# Mutating a nanobody against ribonuclease VapC

The starting design is a 115-residue nanobody that meets ribonuclease VapC from Hyphomicrobiales through its three CDR loops and part of its framework.

Target: MTLVVDASVVVPWLFDLGNSERSEAALRSDRLIAPDLIMAEIDNAGWKLVQFNGFDRHVVRDAVAHVGQFVEEIVSGVDLRDRALEIALDLGHPVYDCFYLALAESRRCRLATLDVRLARRCAGTSYSDLLNPVG

Starting nanobody: QVQLQESGGGLVQAGGSLRLSCAASGSTISKAIMTWYRQAPGKQREWVATMYRGGFLGYASSVEGRFTLSRDNAKNTVYLQMNSLKPEDTAVYYCNLRRNLKEYWGQGTQVTVSS

A model of the two together, with the target as the first chain:
């Protein structure tokens, strides 16, 4: 089964933060994919851990370099832009999250996310069908 | 209480090998990020190698190809196999466990590599 994953799933697992057990369930899928903006989001999360939480910069830099070992395909945002913007306008939601929905739609799979705000925005729309049930 | 105990250090000639052990109690190593650091006298502590959650491994460029991380979950122990040792590998080696934004250190084990 292929899933799109976002930083809310990857970061807690990669750095062993809270909610890492819920992330593990999503990360056991056969194939994980993401839009390339996930890399900037993961890098920024790592930066915050160094700046505010005492993480070693070398450990963080090395960890983020390994994302490609479990996110099997990183998809260029250029290919997703037009649809992501359309979804964002439909939902009244910032476009960044909508790249993930656009990818899930284009690949006929679902987005695994721990982002409650995105899930709320999709509720009651056809976009809710793109979300993986998370409980 | 989380406790880490390093062992396996000692004196070895250049080109030789040692295996360091880090036994943990009070936390499960398979659910943590396990890191080896080293510190030579008068120098800053240097990152050596990390075992990430999920078993992915990272190495500093100065040791890659010579050092190998492994673990035994039943013994709750991480190992650092050090081959082709050089005098510049001489240091106190520290085990570090990080989980849930908390960090724990062992006491260190001395590795001395003679010419």
């Amino acid at each position: 089964m292929t899933l799109v994953v976002d930083a809310s799933v990857v970061v807690p697992w990669l750095f062993d933060l809270g909610n890492s057990e819920r992330s593990e369930a999503a990360l056991r899928s056969d194939r994980l994919i993401a839009p390339d903006l996930i890399m900037a989001e993961i890098d920024n999360a790592g930066w915050k851990l160094v700046q505010f939480n005492g993480f070693d910069r070398h450990v963080v830099r090395d960890a983020v370099a390994h994302v490609g070992q479990f996110v099997e395909e990183i998809v260029s945002g250029v290919d997703l832009r037009d649809r992501a913007l359309e979804i964002a306008l439909d939902l009244g939601h910032p476009v960044y999250d909508c790249f993930y929905l656009a990818l899930a739609e284009s690949r006929r799979c679902r987005l695994a996310t721990l982002d409650v705000r995105l899930a709320r925005r999709c509720a009651g729309t056809s976009y809710s069908d793109l979300l993986n049930p998370v409980g | 209480q989380v406790q880490l105990q390093e062992s396996g250090g000692g004196l070895v000639q250049a080109g030789g090998s040692l295996r360091l052990s880090c036994a943990a109690s009070g936390s499960t190593i398979s659910k943590a990020i396990m890191t080896w650091y080293r510190q030579a006298p008068g120098k800053q502590r240097e990152w050596v190698a990390t075992m990430y959650r999920g078993g992915f491994l990272g190495y500093a460029s100065s040791v890659e190809g010579r050092f190998t991380l492994s673990r035994d979950n039943a013994k709750n122990t991480v190992y650092l196999q050090m081959n082709s040792l050089k005098p510049e590998d001489t240091a106190v080696y520290y085990c570090n466990l990080r989980r849930n934004l908390k960090e724990y250190w062992g006491q260190g084990t001395q590795v001395t590599v003679s010419s």

Numbering is sequential along each chain, without an antibody scheme. CDR2 lies along the target's helices, CDR3 reaches its loops around Asp16 and Phe55, and framework Tyr37 hydrogen bonds to target Asp56.

All structures and binding effects here are model predictions, and experiments might show otherwise. Each candidate mutates the baseline, the best design so far.

## Arginine 98 to phenylalanine

Q: How does arginine 98 to phenylalanine, in CDR3, fare?

A: It comes out far behind in the prediction. Arginine hydrogen bonds to the backbone of target Gly54 and rests against target Phe55. Phenylalanine cannot donate that bond, which may explain why the candidate has no reliable placement.

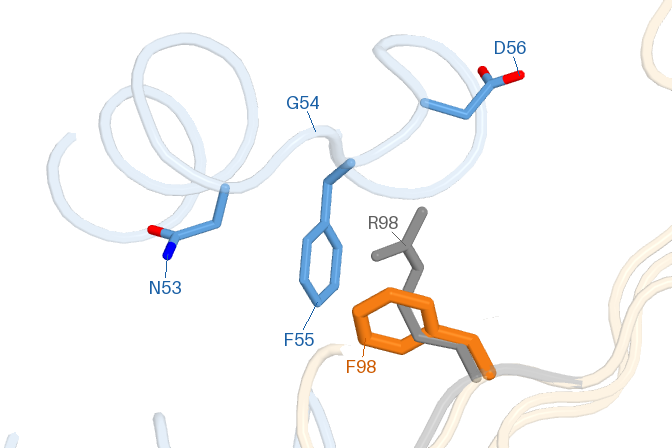
Arginine 98 (gray) to phenylalanine (orange), with target Asn53, Gly54, Phe55 and Asp56 (blue). The close-ups each come from a single predicted structure, whose polar contacts are dashed; the text counts only contacts that most of the models share.

## Leucine 57 to isoleucine

Q: What follows from leucine 57 to isoleucine, in CDR2?

A: The prediction is essentially unchanged, and the baseline stays. Leucine's backbone hydrogen bonds to target His66, which isoleucine only grazes, so that bond seems to matter little.

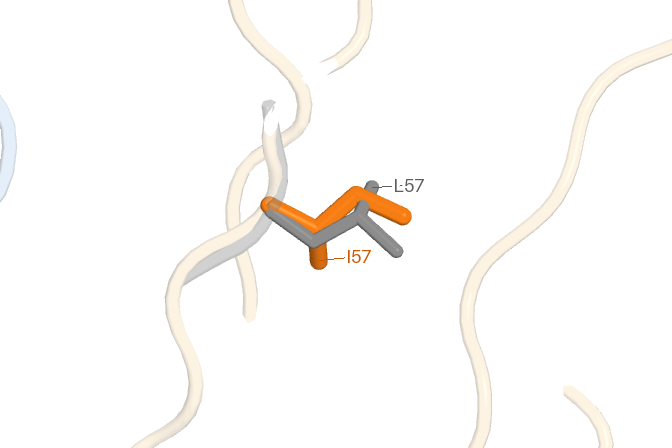
Leucine 57 to isoleucine, with no target residue near enough to draw.

## Phenylalanine 56 to glycine

Q: What does phenylalanine 56 to glycine do in CDR2?

A: The predicted effect is negative. The ring nestles against target Trp13, His66 and Phe70. Glycine offers this aromatic patch no side chain, and the modelled arrangement becomes uncertain.

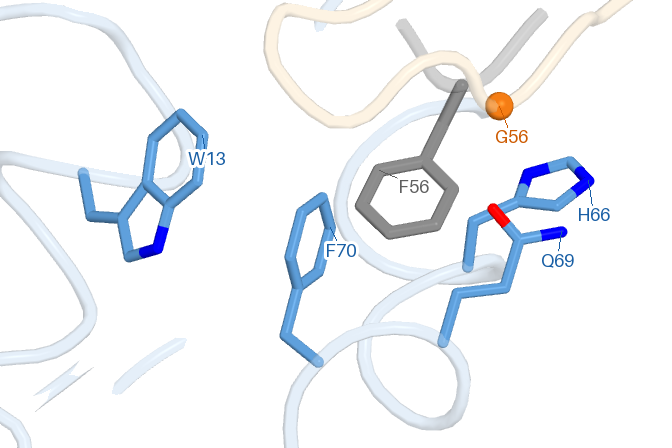
Phenylalanine 56 to glycine, with target Trp13, His66, Gln69 and Phe70.

## Arginine 98 to asparagine

Q: How does arginine 98 to asparagine compare?

A: This candidate comes out behind in the prediction. It has no dependable placement. Asparagine can donate hydrogen bonds but is probably too short to replace arginine against target Gly54 and Phe55.

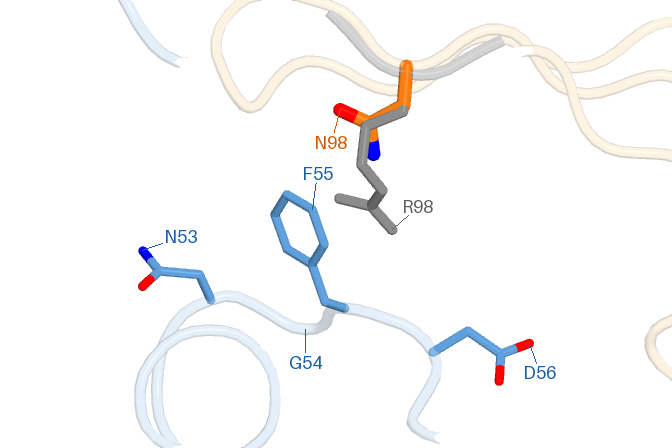
Arginine 98 to asparagine, with target Asn53 through Asp56.

## Phenylalanine 56 to tyrosine

Q: And phenylalanine 56 to tyrosine?

A: Its predicted effect is negative. The complex cannot be modelled with confidence. The added hydroxyl may suit the ring's berth against target Trp13, His66 and Phe70 poorly.

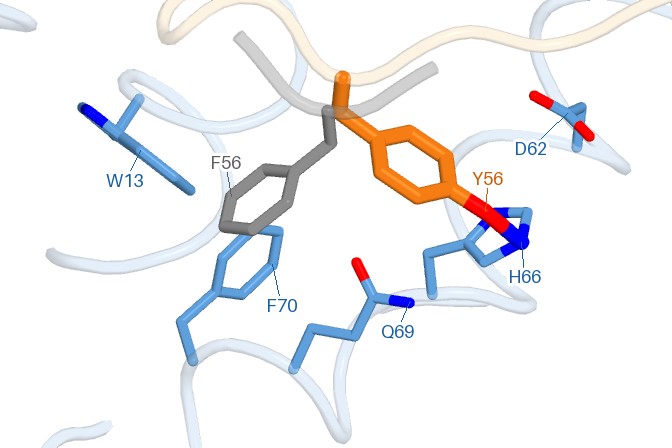
Phenylalanine 56 to tyrosine, with target Trp13, Asp62, His66 and Phe70.

## Tyrosine 59 to aspartate

Q: Where does tyrosine 59 to aspartate, in CDR2, land?

A: It comes out level in the prediction and is not kept. Both side chains merely brush target Asp62, perhaps too lightly for the added negative charge to matter.

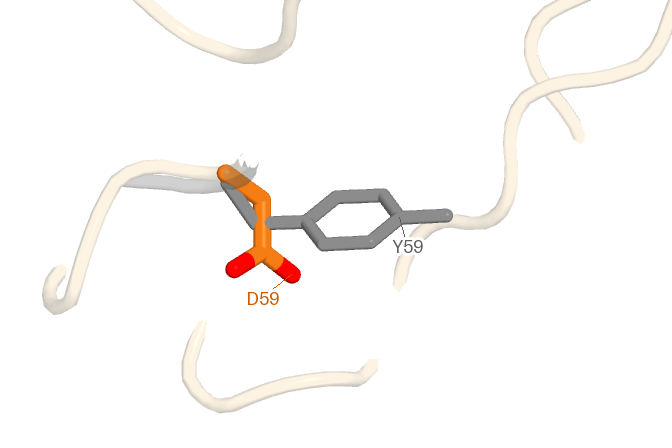
Tyrosine 59 to aspartate, with no target residue within drawing range.

## Arginine 98 to tyrosine

Q: What happens with arginine 98 to tyrosine?

A: The predicted effect is strongly negative. No trustworthy arrangement emerges. Even with a hydroxyl, a rigid ring seems unable to mimic arginine's flexible, charged reach to target Gly54 and Phe55.

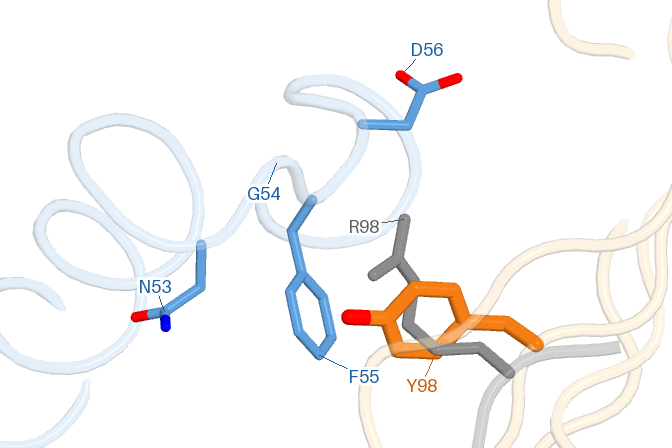
Arginine 98 to tyrosine, with target Asn53 through Asp56.

## Glycine 54 to tryptophan

Q: How does glycine 54 to tryptophan, in CDR2, fare?

A: It comes out far ahead in the prediction and becomes the baseline. Glycine only skims target Trp13, whereas tryptophan settles against target Trp13, Leu14 and Phe70. Covering this hydrophobic patch likely outweighs binder Phe56 losing touch with Trp13.

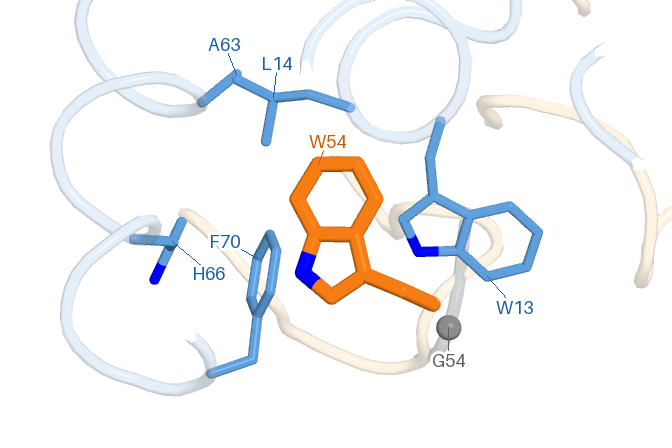
Glycine 54 to tryptophan, with target Trp13, Leu14 and Phe70.

## Tyrosine 59 to valine

Q: With binder Trp54 in place, what does tyrosine 59 to valine do?

A: The predicted effect is strongly negative. The faint contact with target Asp62 disappears, as does binder Arg53's hydrogen bond to target Ser20. These changes hardly explain so large a drop, given that aspartate is tolerated in the earlier baseline.

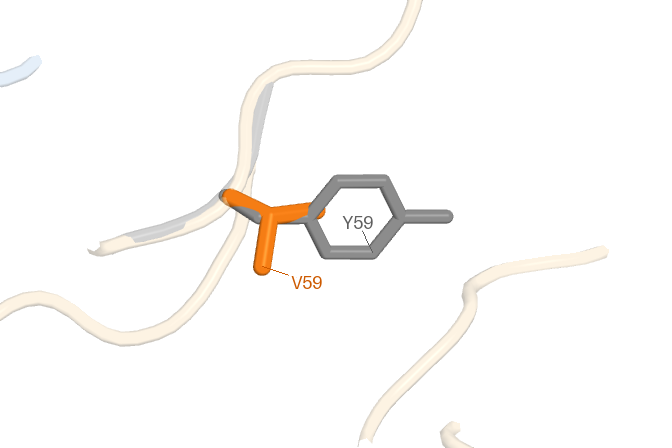
Tyrosine 59 to valine, with no target residue close enough to show.

## Threonine 50 to lysine

Q: What comes of threonine 50 to lysine, in CDR2?

A: The candidate falls far behind in the prediction. Threonine lightly touches target Val59. A long, charged lysine may not fit beside that nonpolar residue, and the nanobody's position becomes uncertain.

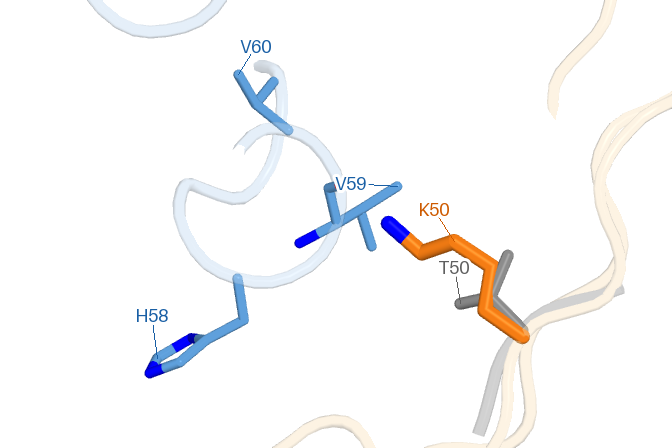
Threonine 50 to lysine, overlaid on the baseline's pose, with target His58, Val59 and Val60.

## Phenylalanine 56 to asparagine

Q: How does phenylalanine 56 to asparagine compare?

A: Here the predicted effect is strongly negative. In this baseline the ring lies against target His66, Gln69 and Phe70. Asparagine keeps only His66, probably being too small and polar to cover the rest. Binder Arg53 also loses its close fit against target Asp16.

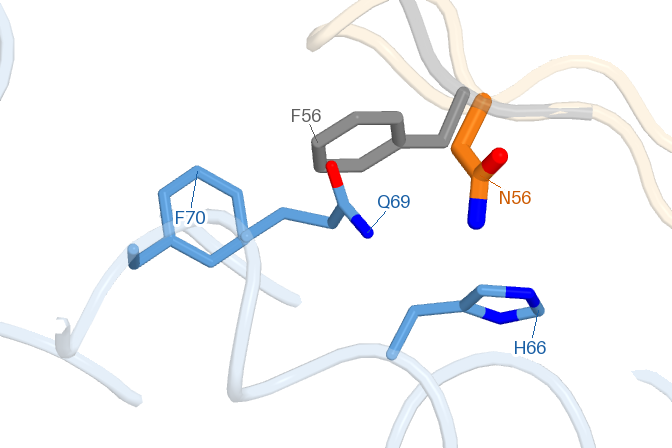
Phenylalanine 56 to asparagine, with target His66, Gln69 and Phe70.

## Tyrosine 52 to isoleucine

Q: What about tyrosine 52 to isoleucine, in CDR2?

A: It comes out far behind in the prediction. Tyrosine hydrogen bonds to target Asp62 and the backbone of target Val59 and Ala63, while leaning on target Asp62, Ala63 and His66. Isoleucine lacks both ring and hydroxyl, plausibly why no reliable arrangement appears.

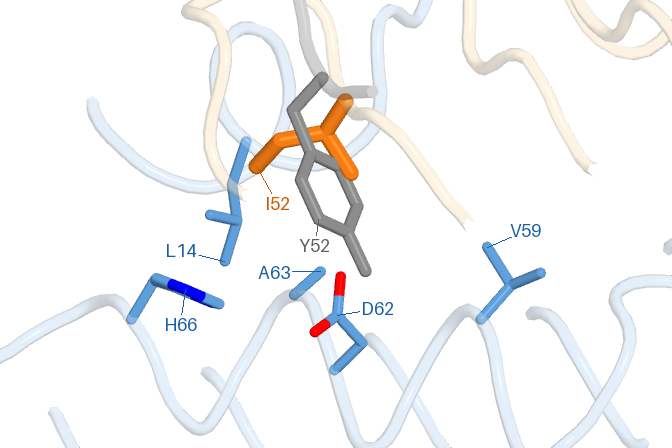
Tyrosine 52 to isoleucine, with target Val59, Asp62, Ala63 and His66.

## Phenylalanine 56 to tyrosine, alongside Trp54

Q: How does phenylalanine 56 to tyrosine fare in this baseline?

A: The predicted effect is negative. Tyrosine hydrogen bonds to target Asp62 and His66 but leaves target Phe70. Binder Tyr52 gains contact with target Val59 and loses its bond to the Ala63 backbone. The new polar contacts apparently do not repay those losses.

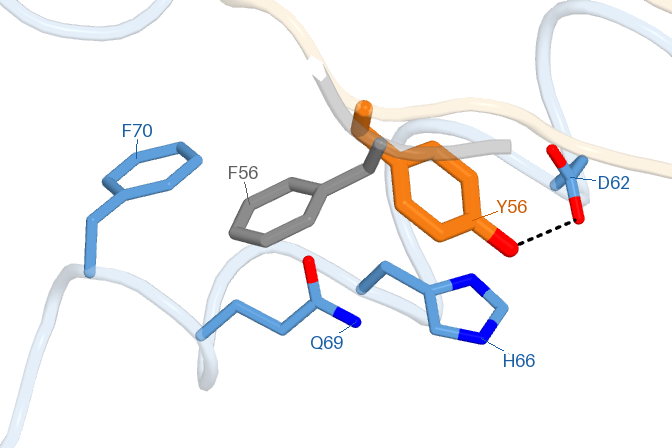
Phenylalanine 56 to tyrosine, with target Asp62, His66, Gln69 and Phe70.

## Arginine 99 to asparagine

Q: What does arginine 99 to asparagine do in CDR3?

A: The prediction hardly moves, so the baseline stays. Asparagine turns a glancing contact with target Asp16 into a hydrogen bond. Binder Arg53 fits less closely against Asp16 and binder Trp54 leaves target Phe70, perhaps cancelling the gain.

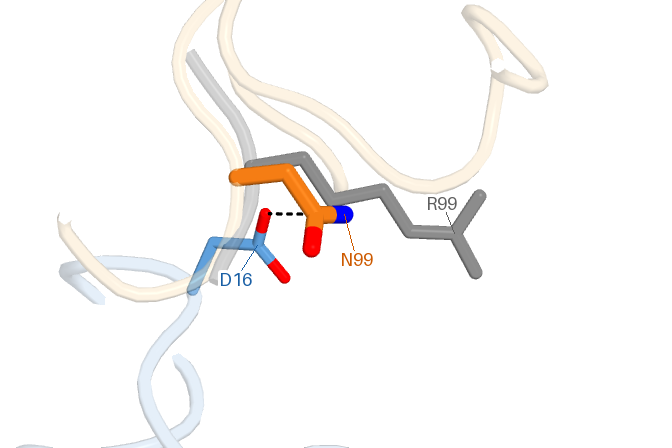
Arginine 99 to asparagine, with target Asp16.

## Glycine 58 to serine

Q: Where does glycine 58 to serine, in CDR2, land?

A: The predicted effect is positive, making this the baseline. Glycine only grazes target Asp62 and His66. Serine sits against Asp62 and hydrogen bonds to it, as suits a small hydroxyl beside a carboxylate.

Binder Ile33 and Tyr52 gain contact with target Val59, while Ile33 leaves target Asp16, and binder Trp47's contact and Tyr52's bond with Asp62 lapse. The benefit may reflect this whole rearrangement.

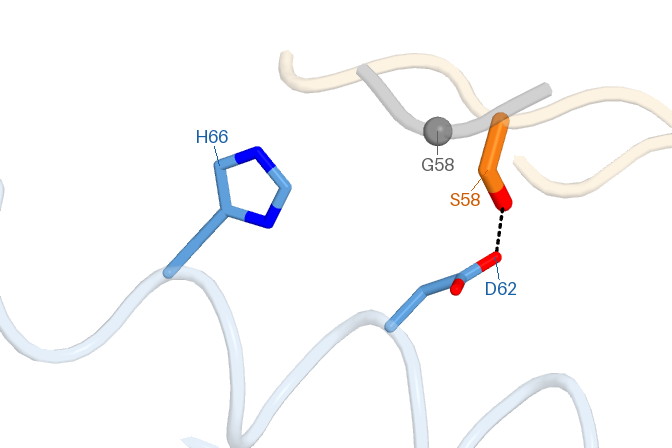
Glycine 58 to serine, with target Asp62 and His66.

## Threonine 50 to asparagine

Q: With binder Ser58 in place, how does threonine 50 to asparagine fare?

A: It comes out far behind in the prediction. Asparagine keeps threonine's contact with target Val59 and hydrogen bonds to target Asp62, while binder Ile33 and Arg53 gain contact with target Asp16 and Trp13, respectively. However, binder Ser58 no longer sits snugly against Asp62, and binder Arg98 loses its bonds to the backbone of target Asn53 and Gly54. The larger side chain may shift the nanobody unfavorably.

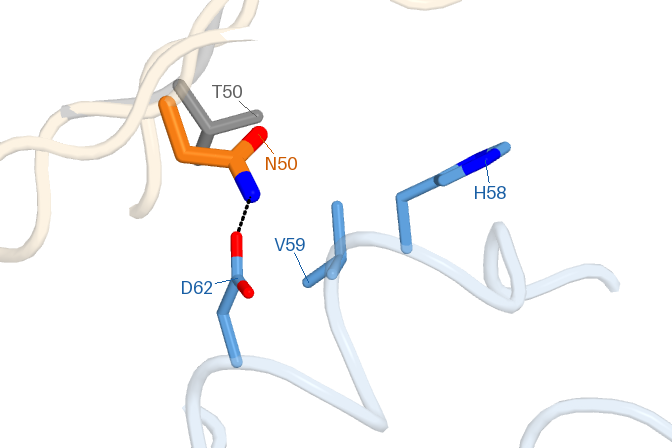
Threonine 50 to asparagine, with target His58, Val59 and Asp62.

## The final design

The best design carries glycine 54 to tryptophan and glycine 58 to serine. It comes out far ahead of the start in the prediction, with a moderately confident interface.

Final nanobody: QVQLQESGGGLVQAGGSLRLSCAASGSTISKAIMTWYRQAPGKQREWVATMYRWGFLSYASSVEGRFTLSRDNAKNTVYLQMNSLKPEDTAVYYCNLRRNLKEYWGQGTQVTVSS

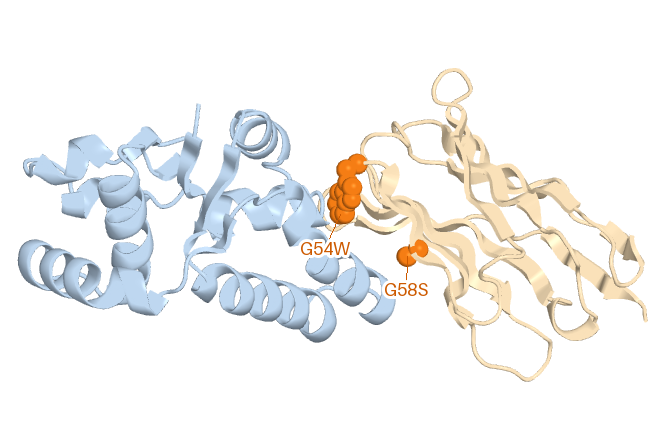
The final complex, with the target pale blue, the binder pale orange and the mutated side chains as orange spheres.

## What this target wants

The predictions favor a large aromatic at binder position 54, covering target Trp13, Leu14 and Phe70, and a small hydroxyl at binder position 58, facing target Asp62. They also favor keeping the binder's Tyr52 along the target's Val59–Ala63 helix, its Phe56 against target His66, its compact Thr50 beside target Val59, and its long, hydrogen-donating Arg98 at the target's Asn53–Phe55 loop. Binder Arg53 forms salt bridges with target Asp16 and Glu24, though no candidate mutates it.

On the binder, the predictions disfavor rings or asparagine at 98, glycine or polar replacements at 56, lysine or asparagine at 50, isoleucine at 52 and valine at 59. An added hydrogen bond need not help when neighboring contacts are lost.